The target is an RloB domain-containing protein from Paenibacillus.

Target sequence: MTNTEGKQIKYHLGYSNLTFELWMVLHKEDCNAHVEHRSLYLRNINSAFDEDFTELKTYKQEGNFKRILRKLTLNDVKEAIRRANRIMQRHEENGVRPHEYRGFKYIRENPSLTVHESVAMILQDCGLL

Starting minibinder: MDDDDFEEIEEDLREFYWFIEELIDRFKLRLRLETKKDGSPPSERLRVALEQLKRAYKAAQARIEILEAAR

In silico complex, binder last:
Amino acid sequence: MTNTEGKQIKYHLGYSNLTFELWMVLHKEDCNAHVEHRSLYLRNINSAFDEDFTELKTYKQEGNFKRILRKLTLNDVKEAIRRANRIMQRHEENGVRPHEYRGFKYIRENPSLTVHESVAMILQDCGLL
Amino acid sequence: MDDDDFEEIEEDLREFYWFIEELIDRFKLRLRLETKKDGSPPSERLRVALEQLKRAYKAAQARIEILEAAR
């Protein structure tokens, strides 16, 4: 009988490459570098949004996160979608194949994300793309 | 360690909800997401958008279940 715990842990580690911090950074700038831990995005967030957080958890507090959201324009959101699409297109061009778990497809390679597809559909449904 | 993983997924999901809420409110999308009282579905585009949100939420929940099973 295979070790289910080891298999599940492996898939979880690959899944963590889809962090929301990357999505937020893409609203203001390209972000193509491999990062080993999501806390490393804090420097990008500070630079992108002209903030000086010293810990990621402070950025994640409701009041702080919502302040960051208010700095976004519709054009910023459109650019974030475009930048995310380029990241995922690069994976496809490099022959990177998606993995699947419980019907969810994902890319293990860092950086990567899928949240932008949901945002793009909402904007299209509202006539804003 | 496992508790930290659950916290990260929950935080991502909460941030995603806040992001979508802000997008809807700020760009006047709220009325387009309503469902008629008589059970008529919203427009196909709004229905698809809501389904995508549900898929993201279910994916986050599945990740939580995987982490819990690994404890």

All structures and binding changes here were computed from modelled interfaces, and none was measured.

## Mutant 1

I20→G + E65→I left predicted binding about the same. In the binder's first helix, I20 had rested against target I122, and glycine gave up that contact. Binder position 65, in the second helix, stayed off the interface. The pose shifted, bringing binder E8 and D12 against target T19 and breaking the salt bridge from D12 to target R38. These changes may have offset one another. The starting design remained the parent.

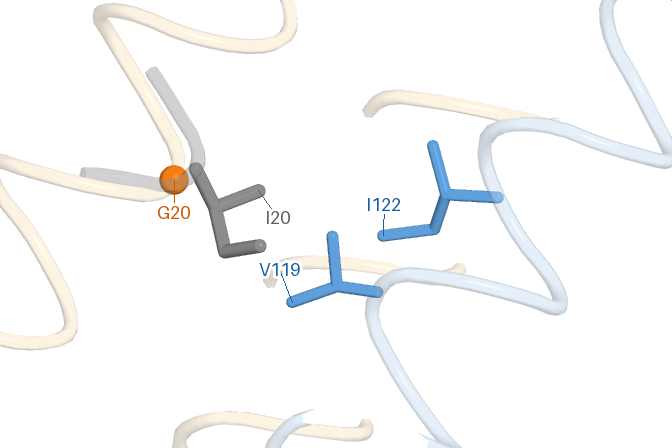
I20→G near target V119 and I122, with the old side chain in gray, the new one in orange and target residues in blue. Only one of the repeated predictions is pictured each time, with dashes for its possible hydrogen bonds; only those that persist from model to model count as bonds in the text.

## Mutant 2

Computed binding hardly moved with E15→Q + F16→Y, and neither substitution was kept. Glutamine preserved the packing of binder E15 against target F20 and F65. Being neutral, it lost the salt bridge to target K60 but also removed a like charge beside target E21, plausibly an even trade. Binder Y16 lay against target F20 and V115, as the phenylalanine had, and also reached target L13.

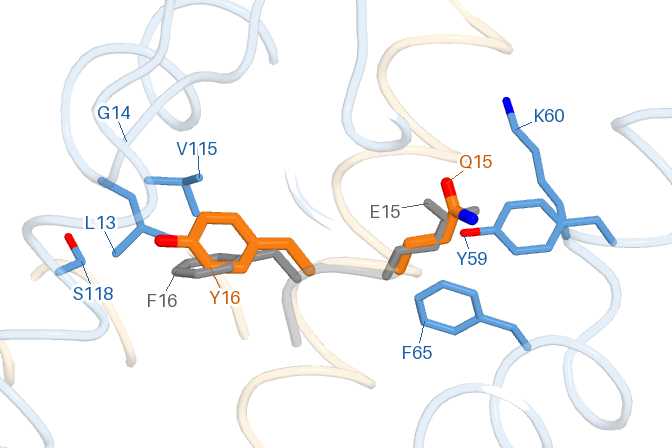
E15→Q + F16→Y with target L13, K60, F65 and V115.

## Mutant 3

F19→I + L46→R was predicted to bind far worse and was dropped. No reliable pose emerged. In the parent, binder F19 sat in a largely hydrophobic pocket lined by target F20, W23, H27, L69, L72, V77 and V119, whereas binder L46 only grazed target D125. A smaller, branched isoleucine probably could not fill the space of the aromatic ring, although the arginine may have contributed.

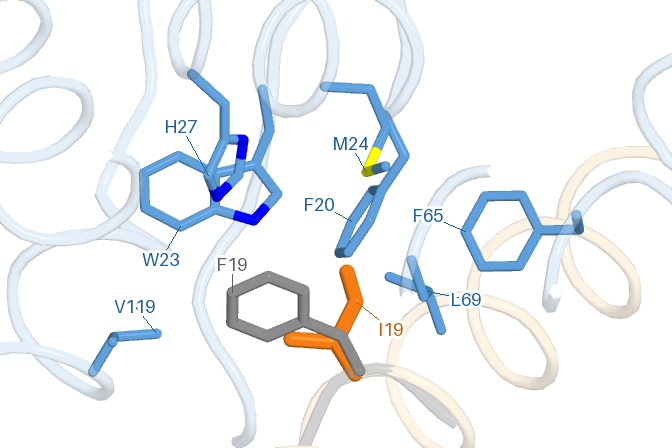
F19→I among target F20, W23, H27, L69 and V119.

## Mutant 4

Q52→N + A69→K made no appreciable difference to predicted affinity. Both positions lay in the binder's second helix, and neither held a lasting target contact before or after. The pose moved and binder I9 met target G6, but the parent was retained.

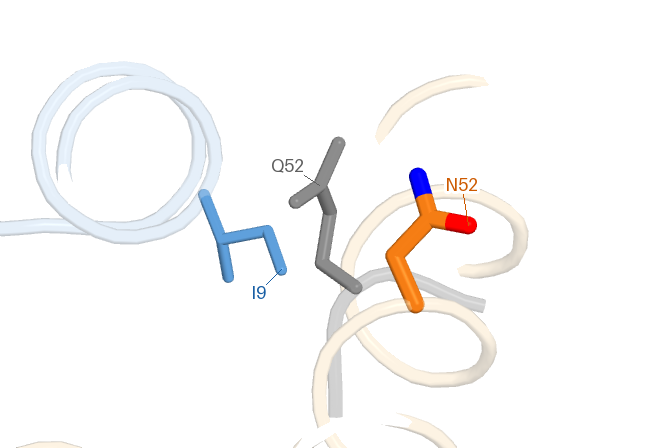
Q52→N with target I9, the old binder superimposed on the new pose.

## Mutant 5

Predicted affinity fell with E15→W + L29→V + R45→T, so the mutant was set aside. Binder W15 spread over target F20, K60, E62 and F65 but could not form the salt bridge to K60. The shorter binder V29 lost target C126, while binder T45 settled against target D125. In the shifted pose, binder R26 lost its hydrogen bond to the backbone of target R70. The bulky indole may have suited its partly charged surroundings poorly.

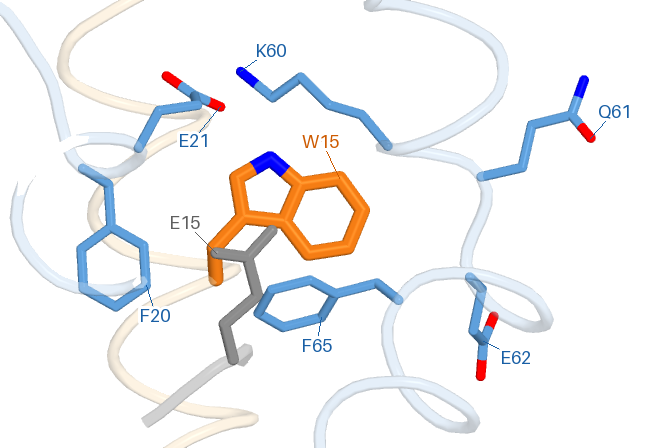
W replacing E at binder position 15, beside target F20, K60, E62 and F65.

## Mutant 6

With L46→Y + V48→A, computed binding was essentially unchanged, as was the choice of parent. Binder L46 had only brushed target D125, and the tyrosine found no lasting partner. Binder position 48 was clear of the target with either residue. This stretch of the second helix seemed tolerant of changes in size.

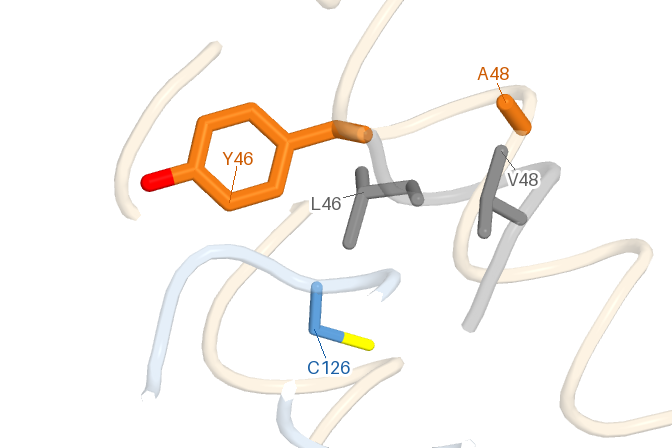
L46→Y + V48→A with target C126, the old binder overlaid on the new pose.

## Mutant 7

E15→D + E22→L + L23→K brought a large predicted loss and was discarded. The complex could not be modelled with confidence, so only the old contacts offered clues. Aspartate shortened the binder side chain that had reached target K60, and leucine replaced a glutamate lying against target L69. Lysine put a charge where binder L23 had skimmed the hydrophobic target residues V119 and I122. Burying that charge could have been costly, but the three effects were inseparable.

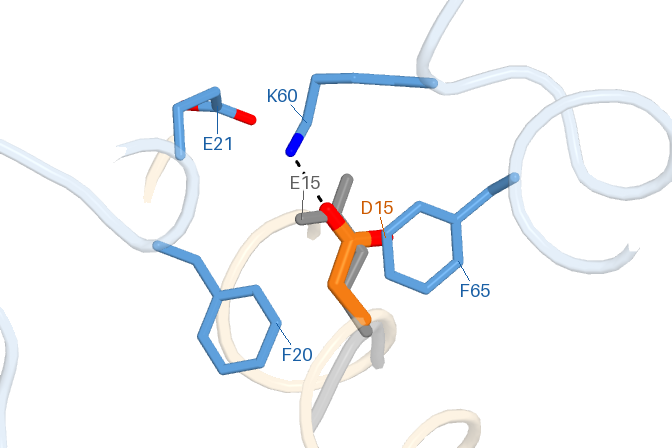
E15→D near target F20, E21, K60 and F65.

## Mutant 8

D12→K + L46→H + A62→D was predicted to destabilize the complex and was not kept. Binder D12 had packed against target F20 and paired with target R38, despite the nearby negative charge of target E21. Lysine instead hydrogen-bonded to the backbone of target S16. The pose shifted, and binder E8 also lost its packing on R38. With binder H46 and D62 off the interface, the charge reversal was the likeliest cause.

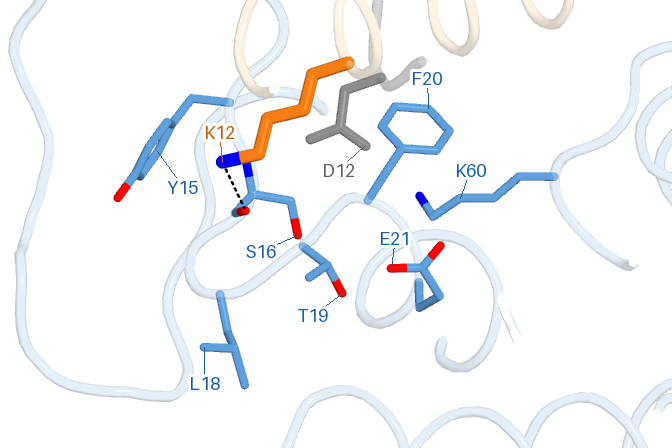
D12→K with target S16, T19, F20 and E21.

## Mutant 9

F16→Y + Q52→R gave a predicted gain and became the new parent. Binder Y16 kept the contacts with target F20 and V115. Binder R52 reached the target where glutamine had not, packing against D125 and forming a salt bridge with it. The pose adjusted, adding a salt bridge from binder E21 to target K66 and bringing binder R45 against target C126 and binder R63 against target I9.

Arginine's length and charge suited the acidic D125, and the shorter, neutral asparagine had made no contact there. The tyrosine had brought no net gain in mutant 2, which pointed toward R52, though neither substitution was tested alone.

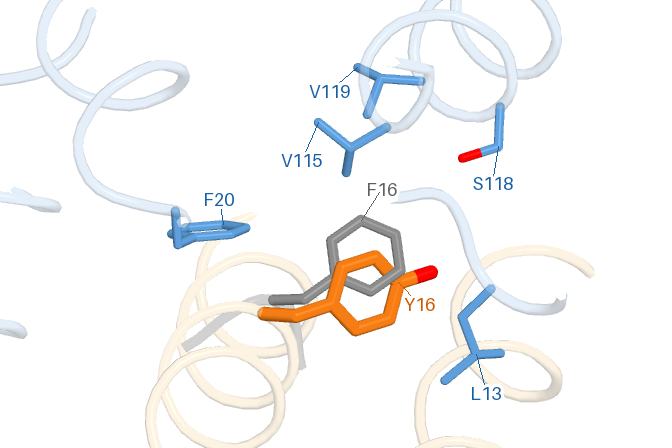
F16→Y with target L13, F20, V115 and V119.

## Mutant 10

Computed binding went down with E8→W + Y16→L + R26→Y, and mutant 9 stayed the parent. Binder E8 had lain against target T19 and R38, but tryptophan held neither. Binder L16 kept target F20 and exchanged V115 for L13. Binder R26 had hydrogen-bonded to the backbone of target L69, R70 and L72, whereas tyrosine merely grazed target L74 and L128. A guanidinium group can serve several backbone carbonyls at once, which a lone hydroxyl cannot, so this loss probably mattered.

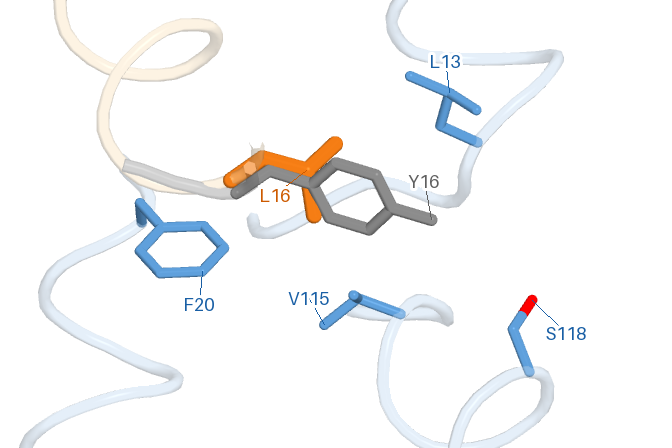
Y16→L near target L13, F20, V115 and S118.

## Mutant 11

Predicted affinity dropped sharply with F6→Y + R30→K + L53→N, and the mutant was rejected. Binder Y6 gained a hydrogen bond to the backbone of target M1, but binder K30 lost the arginine's contact with target L128. Binder position 53 left target I122 for L13 on becoming asparagine. As the pose moved, the salt bridge from binder E21 to target K66 broke. A polar amide was plausibly a poor replacement for leucine on a hydrophobic patch.

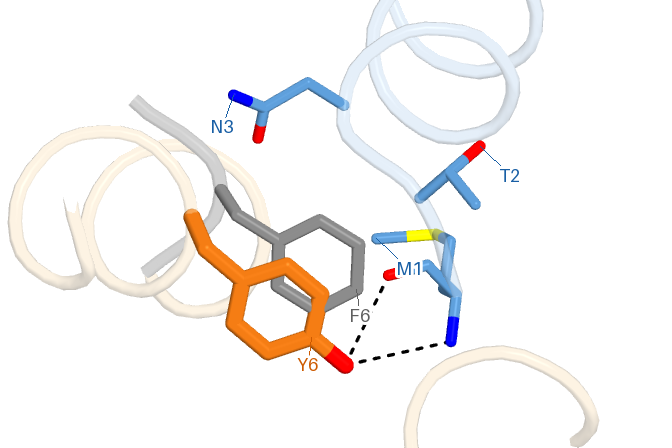
F6→Y beside target M1, T2 and N3.

## Mutant 12

L23→F + A70→L was predicted to bind worse and went no further. Binder L23 had no lasting contact in the parent, while phenylalanine pressed against target V77, V119, I122 and L123. Binder position 70 stayed free. The pose shifted, however, and binder E21, R26 and R45 lost their links to target K66, R70 and C126, respectively. The ring may have acted as a wedge, gaining local packing at the expense of the surrounding interface.

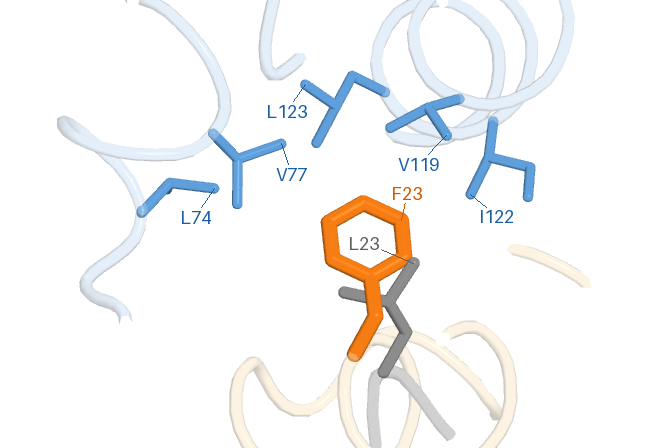
L23→F among target V77, V119, I122 and L123.

## Mutant 13

Predicted affinity rose with L53→F + A56→L + R63→S, and all three were carried forward in the new parent. Binder F53 kept target I122 and extended to V119. Binder L56 reached target S118, which alanine had not, and binder S63 stayed against target I9. The unchanged binder L23 also met target V119. Larger hydrophobic side chains on the second helix probably filled space against the target helix bearing S118, V119 and I122, though no substitution could be credited individually.

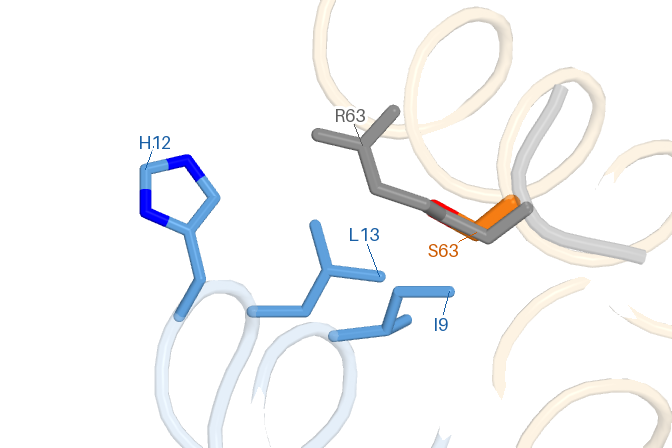
R63→S with target I9, H12 and L13.

## Mutant 14

E15→L + S40→T + L46→F was predicted to destabilize the complex substantially and was not adopted. Binder L15 packed against target F20, K60 and F65, but the salt bridge to K60 was gone. Binder T40, in the loop, made no contact, and binder F46 rested on target C126. Elsewhere, target R38 switched its salt bridge from binder E8 to D12, and binder F53 lost target V119. Since glutamine had been tolerated at position 15, the loss of polarity may have mattered more than the loss of charge.

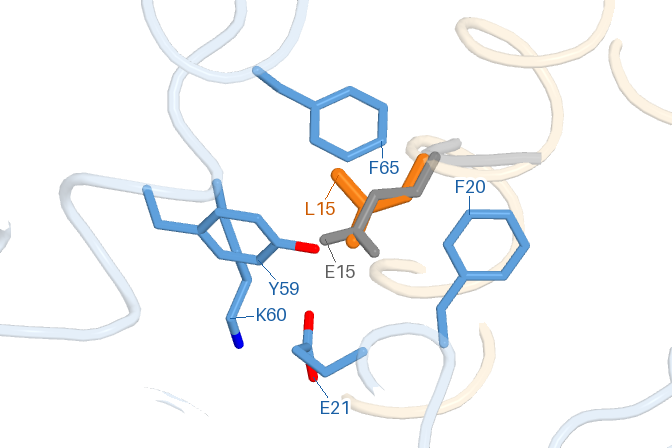
E15→L with target F20, E21, K60 and F65.

## Mutant 15

Computed binding fell steeply with E15→L + E21→D + L56→F, leaving mutant 13 as the parent. Binder L15 again packed without a salt bridge, and the shorter binder D21 no longer reached target K66. Binder F56 added target L13 and I122 to its contact with S118, but binder R52 lost I122 and binder F53 lost target V119, suggesting crowding. Leucine at position 15 had now appeared in two large predicted losses, which made it a suspect without isolating it.

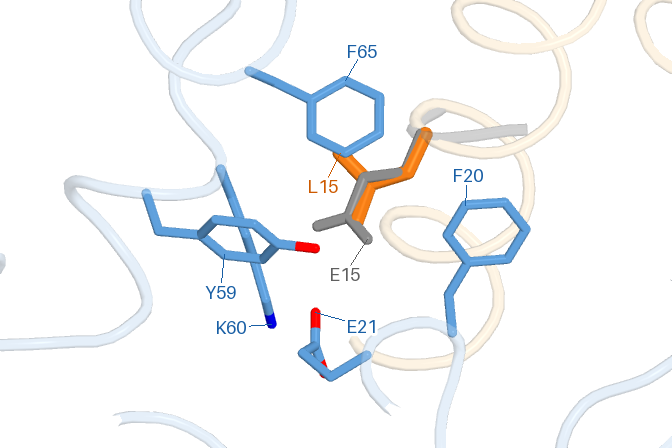
E15→L beside target F20, Y59, K60 and F65.

## Mutant 16

A large predicted loss followed D2→N + E22→D + F27→E, and none was retained. Binder D2 had only brushed target N3, and binder position 22 still touched target L69 as aspartate. Binder F27 had covered target L123, C126 and L128, of which glutamate kept only L128. The links from binder E21 to target K66 and from binder R26 to target R70 also broke. Placing a carboxylate on this nonpolar patch was probably the main cost.

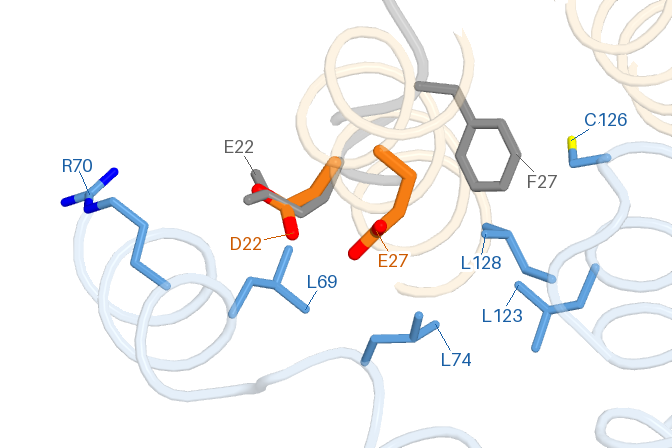
F27→E + E22→D with target L69, L123, C126 and L128.

## Mutant 17

E8→L + D12→L + R45→Y lowered predicted affinity, so the parent stood. Binder L8 only grazed target R38, where glutamate had formed a salt bridge. Binder L12 still touched target F20 but lost the aspartate's hydrogen bond to its backbone and the contact with target T19. Binder Y45 lay on target C126, as arginine had. Together with mutants 8 and 10, this suggested that the target's polar surface around T19 and R38 favored acidic partners.

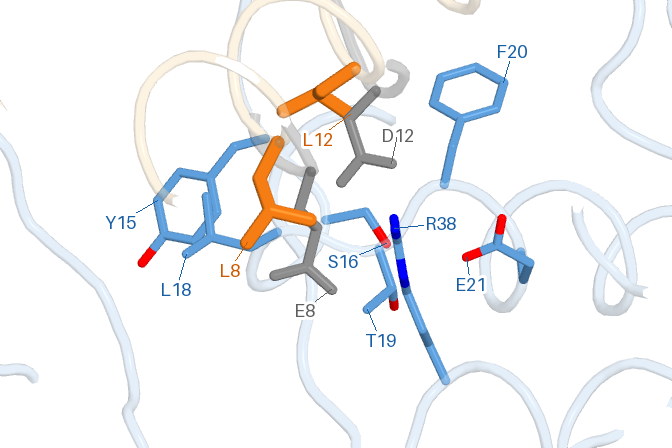
D12→L + E8→L near target T19, F20, E21 and R38.

## Mutant 18

W18→D + S63→A + L67→V was predicted to bind worse and was not carried forward. Binder W18 had stretched across target E62, F65 and K66, while aspartate touched only F65. Binder A63 kept target I9, and binder V67 moved from I9 to target M1. Binder Y16 also lost target V115. Trading a broad indole for a small acid near target E62 seemed the most likely source of the loss.

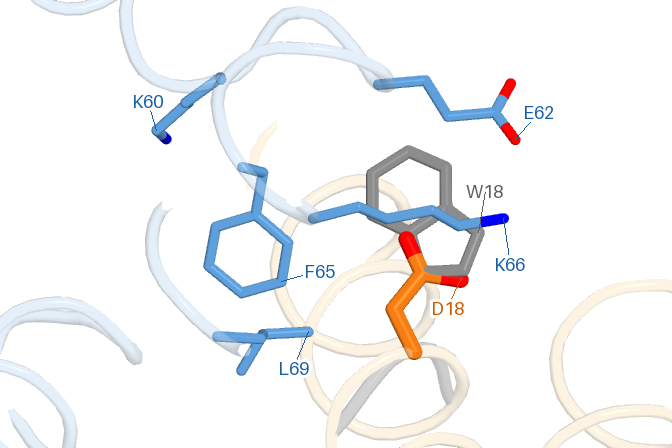
W18→D with target E62, F65, K66 and L69.

## The best design

Mutant 13 was the best overall, carrying F16→Y + Q52→R + L53→F + A56→L + R63→S. It was predicted to bind far better than the starting design, with a confidently modelled interface.

Final sequence: MDDDDFEEIEEDLREYYWFIEELIDRFKLRLRLETKKDGSPPSERLRVALERFKRLYKAAQASIEILEAAR

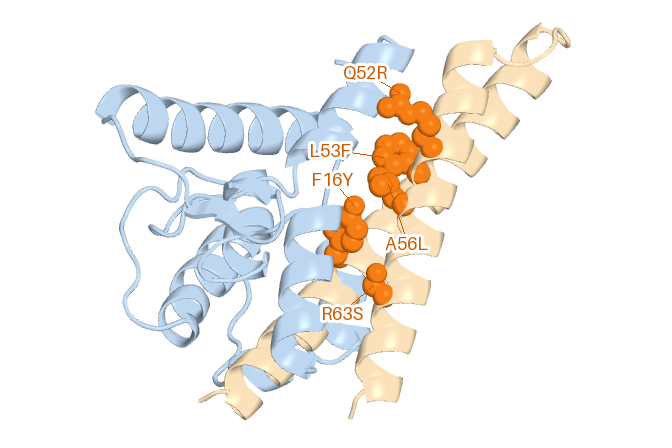
The whole final complex, with the target in pale blue, the binder in pale orange and side chains that differ from the start as orange spheres.

## What the target wants

Because every mutant combined substitutions, these preferences are inferences. The predictions favored an aromatic core on the binder's first helix: F19 in the pocket of target F20, W23, H27, L69 and L72, W18 across target E62, F65 and K66, Y or F at position 16 against target F20 and V115, and F27 on target L123, C126 and L128.

Around that core, they favored polar side chains of the right reach. Binder E8 paired with target R38, D12 bonded to the backbone of target F20, E21 paired with target K66, and R26 held the backbone of target L69, R70 and L72. Binder position 15, beside target K60, did best with glutamate or glutamine. On the second helix, the favored set was R52 against target D125, F53 on target V119 and I122, and L56 on target S118.

The predictions argued against shrinking binder positions 18 and 19, putting charged or polar groups at 23, 27 or 53, and placing hydrophobic residues at 8, 12 or 15. Extra bulk was not reliably helpful, since phenylalanine at 23 or 56 added contacts in mutants whose computed binding went down.